Side-chain edits to a minibinder against a Rieske protein

The target is a Rieske (2Fe-2S) protein from Alphaproteobacteria, with the sequence: MSAAPAPGTVLGRLDALEDGKGKVMHGGPGGTFVVRSGDEAFAWRNLCPHAGMPLAMPDGRVLVHQGQNIVCPVHGASFDVRSGACTGGPAAGDELTAVPVDVVNGEIIVR

The starting design is a 71-residue minibinder: MKKYFKIILPDGSKAYVKIETKDGVTKVEIDTKNAPEMKGVKPAHALLIVEEAQKYPEYFEKNFGIRLIEQ

The site is made mostly of target loops. In the middle, the target's M57, P58, L63, V71, P73 and V74 form a nonpolar surface, which the binder covers with L48, I49 and E52 from its first helix, Y56 from the following loop, and Y59, F60 and F64 from its second helix. The target's D59 and R61 give that surface a charged edge. Elsewhere, the binder's L9 and its loop from E37 to K42 meet the region around the target's H50, H75, G76 and G89.

All structures and binding outcomes here are computed predictions, not measurements. Each mutant is built on and compared with the parent sequence, the best design up to that point, and every edit is to the binder.

The first mutant combines K42W with H45A and is predicted to leave affinity about the same. The lysine's hydrogen bond to the backbone of target T87 gives way to a tryptophan lying against N69, T87 and G88. The alanine still touches target V71 but cannot reach H65 or N69. A gain may be offsetting a loss, or neither may matter much. The parent sequence stays as it is.

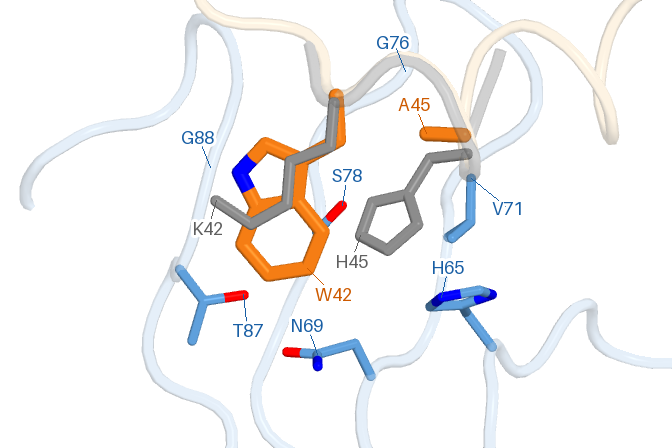
H45A and K42W near target H65, N69, V71, T87 and G88, with old side chains in gray, new ones in orange and target residues in blue. Dashes in these pictures mark polar contacts in a single prediction; some don't hold up in repeat predictions, and the text doesn't count them.

Together, E52Y and F60Y are expected to reduce affinity. Y52 still lies against the target's M57 and L63, but a neutral ring cannot replace the glutamate's salt bridge to R61. Y60 adds a hydrogen bond to the backbone of target P73, while binder I49 comes away from V71 and P73, and binder Y56 from P58. The bulkier pair may be crowding its neighbors off the surface.

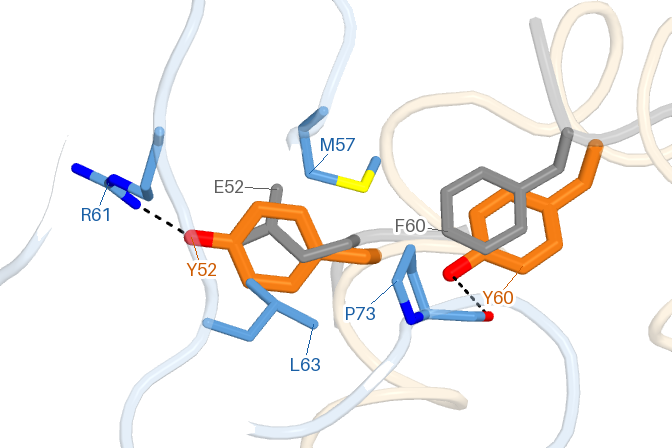
E52Y and F60Y beside target M57, R61, L63 and P73.

At the same positions, E52D with F60V is predicted to destabilize the complex greatly. Aspartate preserves the salt bridge to target R61 but falls short of L63. Valine only grazes target M57 and gives up P73. The charge pair is evidently not enough to make up for the lost nonpolar contact, though the cost cannot be divided between the edits.

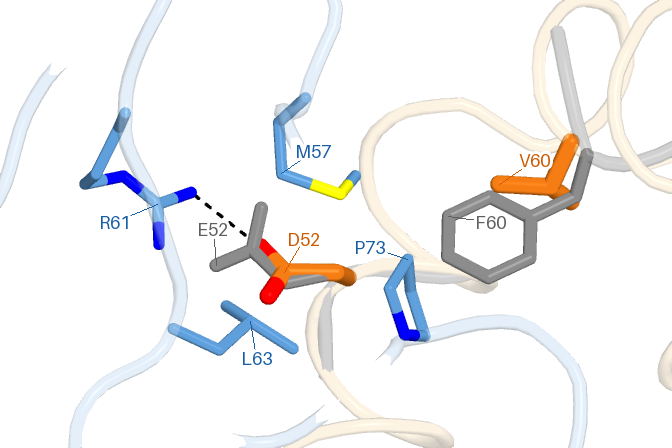
E52D and F60V with target M57, R61, L63 and P73.

Pairing V41N with K42W is expected to reduce affinity sharply. In the parent sequence, V41 rests against target G76, but the mutant cannot be placed reliably on the target, so there are no new contacts to interpret. Since K42W is tolerated alongside H45A, suspicion falls on the polar asparagine.

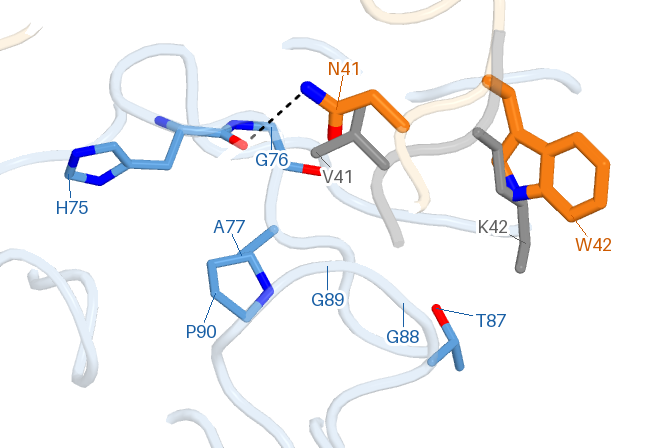
V41N and K42W, shown with target H75, G76, T87 and G89.

The single edit L9Y, in the first strand, is predicted to stabilize the complex. Leucine simply touches target H75. Tyrosine keeps that contact and adds a hydrogen bond to the backbone of target V74. A ring tipped with a hydroxyl seems well suited to a spot that offers both a histidine and an available backbone group, even though binder I49 loses touch with target V71. Y9 joins the parent sequence.

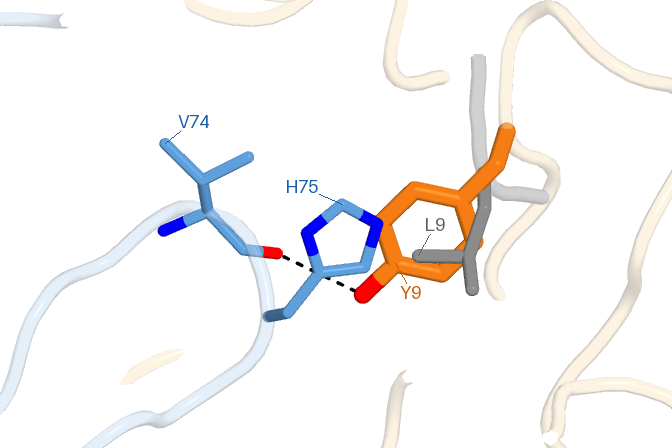
L9Y next to target V74 and H75.

A mutant carrying K39R and L48V is expected to reduce affinity. Either basic residue at position 39 merely skims the target's G89 and P90. The clearer change is at 48, where leucine spans target L63, H65 and V71 and the shorter valine misses V71. Binder Y56 also loses target P58 and D59, and new contacts from the binder's V41, K42 and H45 apparently do not compensate.

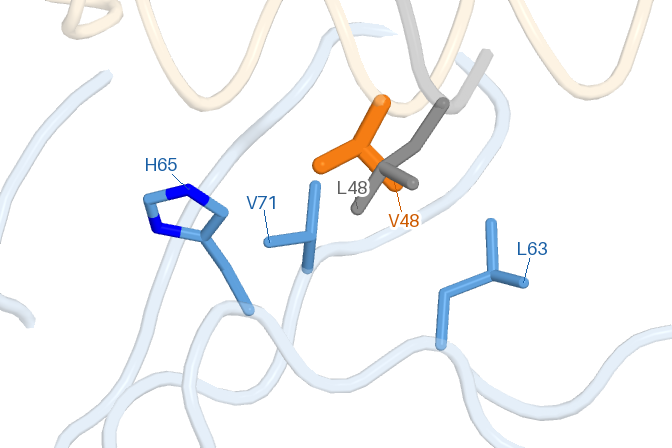
L48V among target L63, H65 and V71.

E37A combined with M38F is predicted to destabilize the complex. Both positions still touch target H75, but alanine cannot make the glutamate's hydrogen bond to target H50. Binder Y9 also loses its bond to the target's V74 backbone, perhaps because the phenylalanine takes up room nearby. Either missing bond could contribute.

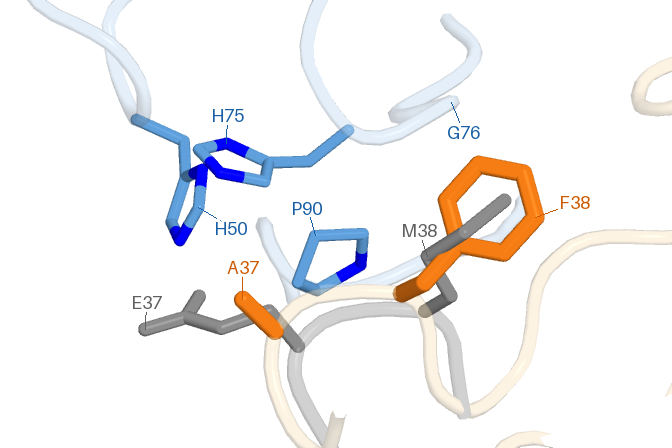
E37A and M38F near target H50, H75, G76 and P90.

With V41S and K55D, the expected reduction in affinity is large. Removing the lysine ends a close approach to the positive charge of target R61, which might seem helpful, but the aspartate finds no lasting partner. Serine exchanges the valine's contact with target G76 for a hydrogen bond to the H75 backbone, and binder L48 slips off target L63. As with asparagine, a polar group at 41 looks like a poor substitute for valine, although it again comes with a second edit.

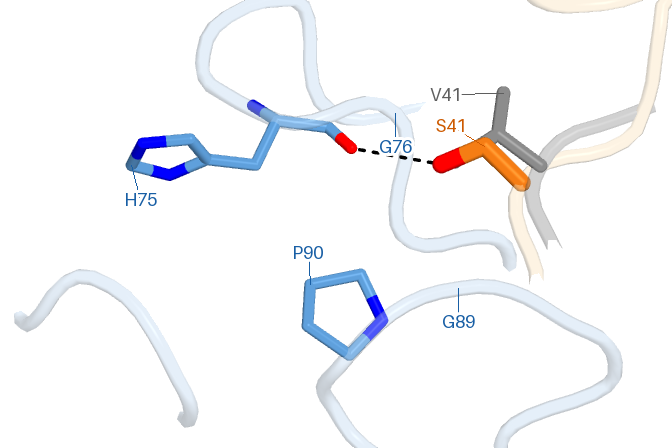
V41S alongside target H75, G76, G89 and P90.

Introducing G40Y and Y56M is predicted to destabilize the complex. Position 40 keeps its backbone hydrogen bond to target G89, and the added ring gains nothing. Methionine retains target M57 and P58 but loses the tyrosine's hydrogen bond to D59. The binder's Y9 also loses its bond to target V74, and its E37 leaves target H75, so the cost could arise on either side of the interface.

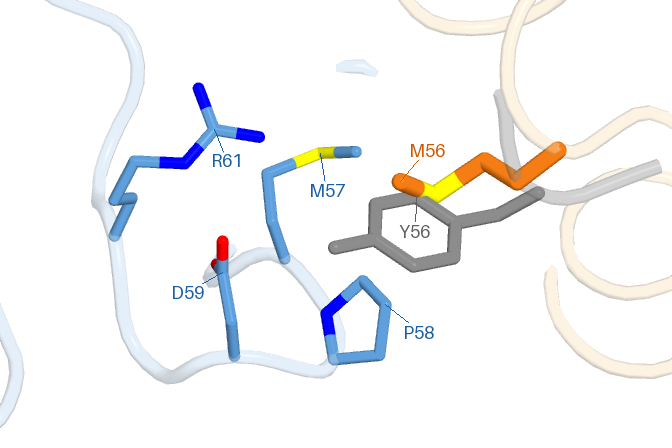
Y56M with target M57, P58, D59 and R61.

For K42Y with Y59E, affinity is expected to be reduced. The edited residues themselves explain little: Y42 hydrogen-bonds to the backbone of target T87, which the lysine only brushes in this parent sequence, and E59 still touches target P58. However, binder Y56 loses its hold on P58 and D59. One possibility is that a new negative charge near the target's D59 unsettles that edge.

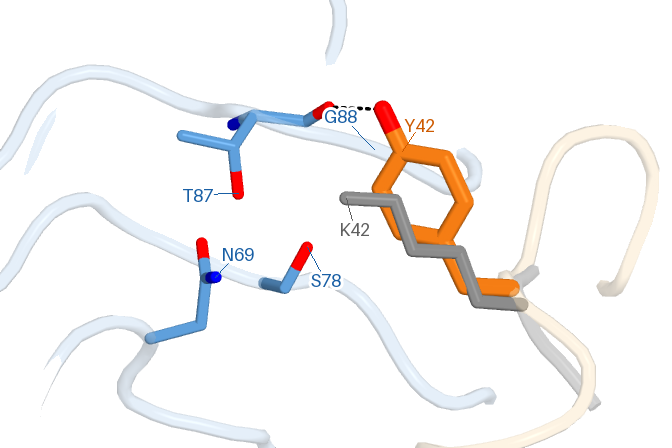
K42Y near target N69, S78, T87 and G88.

Y9Q and Y56M together are predicted to destabilize the complex. Glutamine preserves the hydrogen bond to the target's V74 backbone but not the contact with H75. Methionine again keeps target M57 and P58 without bonding to D59, and binder F64 loses target M53. Both edits replace a ring with a flexible chain, which suggests that flat contact surface is useful at one or both positions.

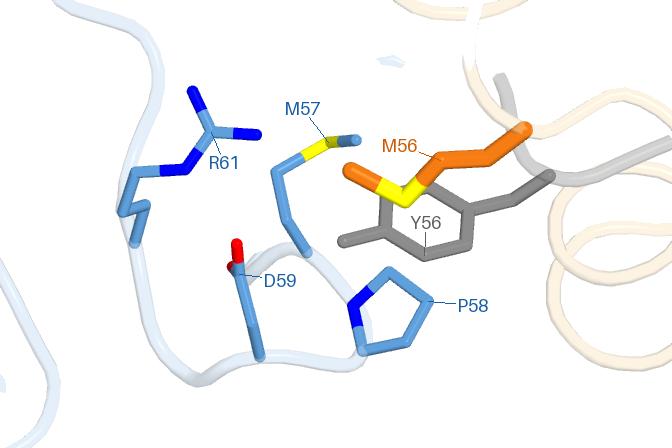
Y56M beside the target loop carrying M57, P58, D59 and R61.

On its own, M38H is expected to reduce affinity substantially. Histidine touches target H75 as methionine does, and even adds a hydrogen bond to its backbone. Around it, though, binder Y9 loses both V74 and H75 of the target, and binder E37 loses H75. A flexible, nonpolar methionine probably lets these side chains share the target histidine in a way that a rigid, polar ring does not.

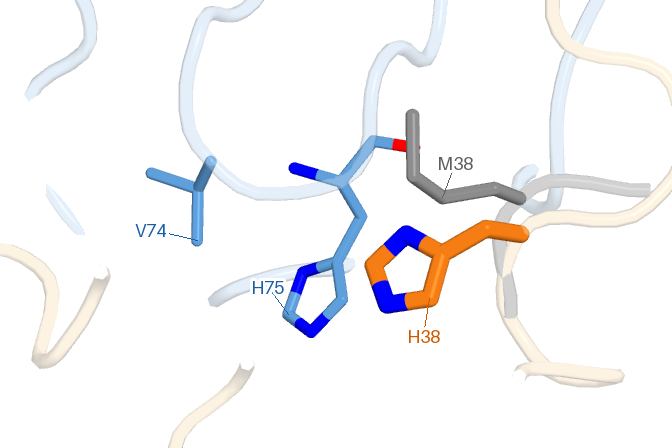
M38H against target V74 and H75.

The mutant with M38T and L48Q is predicted to destabilize the complex. Glutamine finds a hydrogen bond to the backbone of target V64 but abandons the leucine's contacts with L63, H65 and V71. Threonine stays against target H75, yet binder Y9 loses its hydrogen bond, as it does with phenylalanine or histidine at 38. The bond from binder Y56 to target D59 goes too. Both edits plausibly contribute.

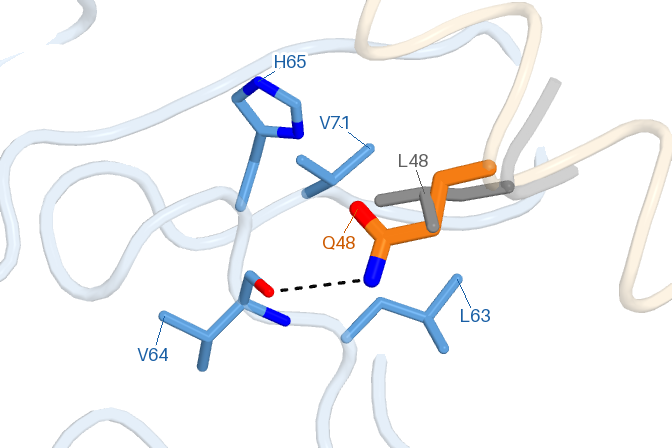
L48Q among target L63, V64, H65 and V71.

K33R paired with Y56F is expected to enhance affinity. Position 33 has no persistent contact with the target before or after. Phenylalanine keeps the ring against target M57 and P58 and drops the hydrogen bond to D59, so that bond appears dispensable. A hydroxyl can cost as much to strip of water as it repays in bonding, but the contacts do not explain the gain or show which edit supplies it. Both enter the parent sequence.

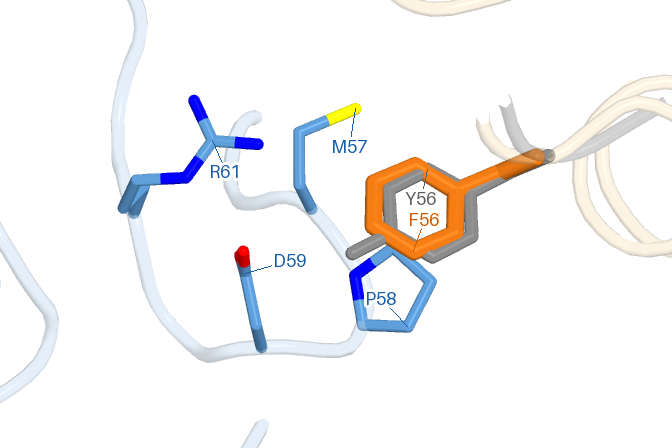
Y56F next to target M57, P58, D59 and R61.

Making I30L and N63K together is predicted to stabilize the complex. Where asparagine only grazes target M53, the longer lysine lies against P54, presumably using the nonpolar part of its chain. Binder F56 also gains contact with target D59. Position 30, in the third strand, makes no lasting contact with the target, though it could act through the binder's fold. Both edits are carried forward.

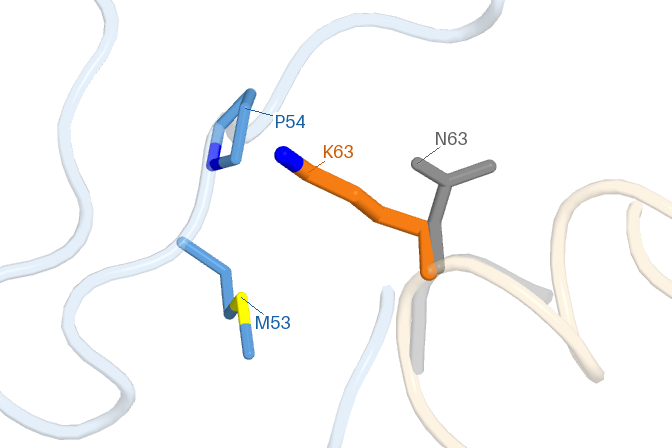
N63K beside target M53 and P54.

E37L with V41Y is expected to reduce affinity by a wide margin. Leucine stays against target H75 but forfeits the hydrogen bond to H50. Tyrosine touches target H75 as well as G76, while the binder loses the Y9 bond to V74, the H45 contact with N69 and the L48 contact with V71. Such scattered losses suggest that the binder sits differently, possibly to accommodate the large ring.

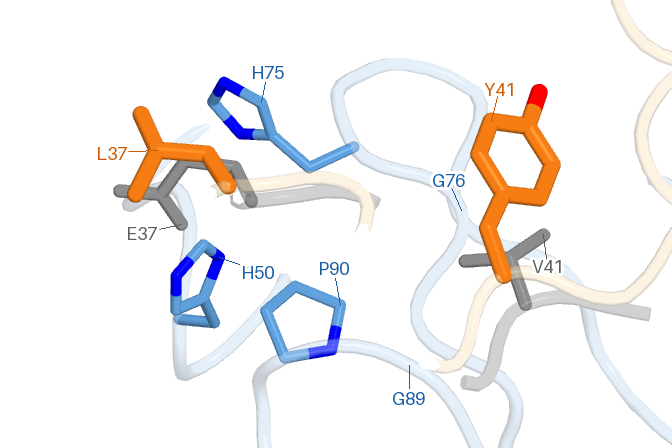
V41Y and E37L near target H50, H75, G76, G89 and P90.

For K39I and E52W, the prediction is a strongly destabilized complex. Position 39 remains at the fringe of target G89 and P90. Tryptophan covers target M57, R61 and L63 but cannot form the salt bridge to R61, and another bridge present in the parent sequence, from binder K55 to target D59, disappears. As with tyrosine at 52, aromatic surface seems a poor exchange for charge pairing.

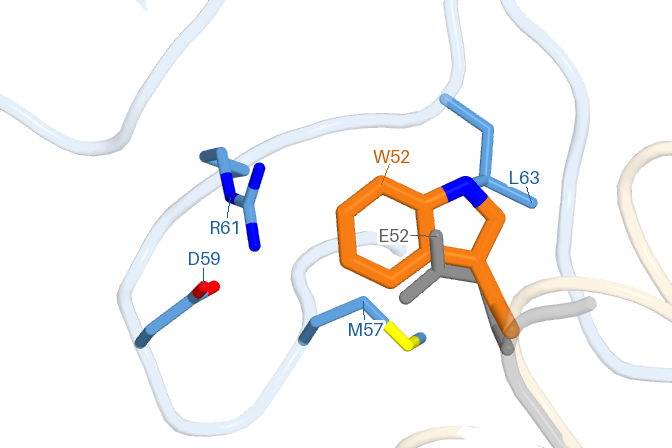
E52W with target M57, D59, R61 and L63.

F56H alone is expected to reduce affinity severely. Phenylalanine lies across target M57, P58 and D59, whereas the smaller, more polar histidine keeps only P58. The binder also loses the K55 salt bridge to D59 and the K63 contact with P54. Being aromatic is apparently not sufficient here, and a broad nonpolar face may help seat the surrounding residues.

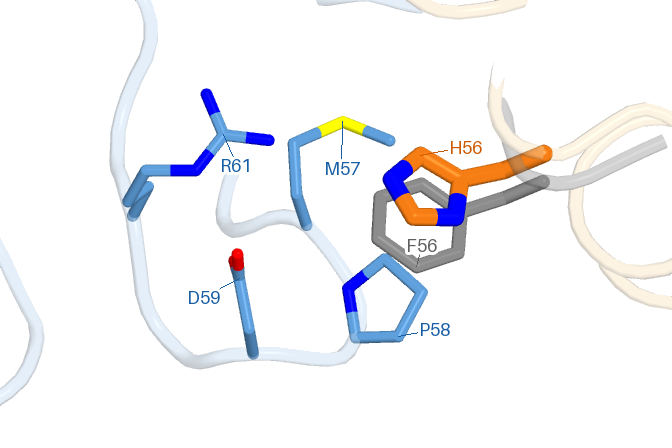
F56H beside target M57, P58, D59 and R61.

The edit V41H is predicted to destabilize the complex markedly. Histidine still touches target G76, but binder Y9 loses its bond to target V74 and binder L48 loses target V71, both of which also happen in the V41Y mutant. Here the effect belongs to position 41 alone. Glycine lets a partner come very close to the backbone, and the asparagine, serine, tyrosine and histidine results all fit a need for something compact and nonpolar against G76.

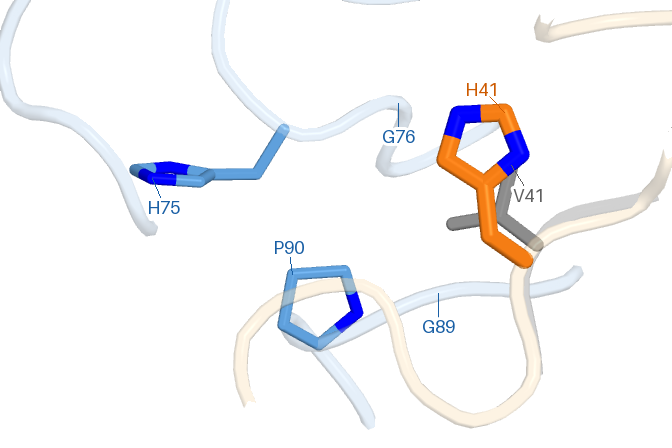
V41H near target H75, G76, G89 and P90.

The best design carries L9Y, I30L, K33R, Y56F and N63K, which together are expected to enhance affinity greatly over the start, and its interface is predicted with confidence. Its sequence is: MKKYFKIIYPDGSKAYVKIETKDGVTKVELDTRNAPEMKGVKPAHALLIVEEAQKFPEYFEKKFGIRLIEQ

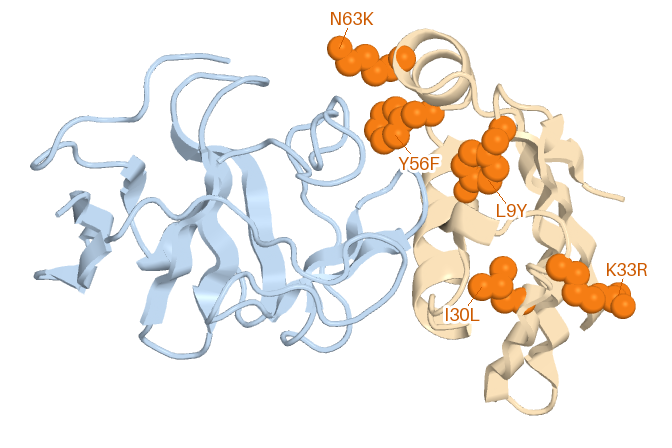
The whole final complex, with the target in pale blue, the binder in pale orange and the side chains that differ from the start as orange spheres.

Around the target's V74, H75 and G76, the predictions favor a closely fitted group of binder residues: a tyrosine at 9 for both ring contact and a backbone hydrogen bond, a flexible methionine at 38 and a compact valine at 41. Binder E37 and G40 add hydrogen bonds to target H50 and G89. Across the nonpolar middle, they favor a leucine at binder position 48 and phenylalanines at 56 and 60, with a glutamate at 52 that reaches target L63 while pairing with R61. A lysine at binder position 63 extends the interface to target P54. The evidence is most direct at 9, 38, 41 and 56, where single edits isolate the effect.

The predictions argue against polar or bulky residues at 41 and against histidine at 38 or 56. Less directly, they disfavor shorter side chains at 48, 52 and 60, and the loss of the glutamate at 37 or 52. On this target, a new hydrogen bond is seldom predicted to help when the edit displaces neighbors that already fit.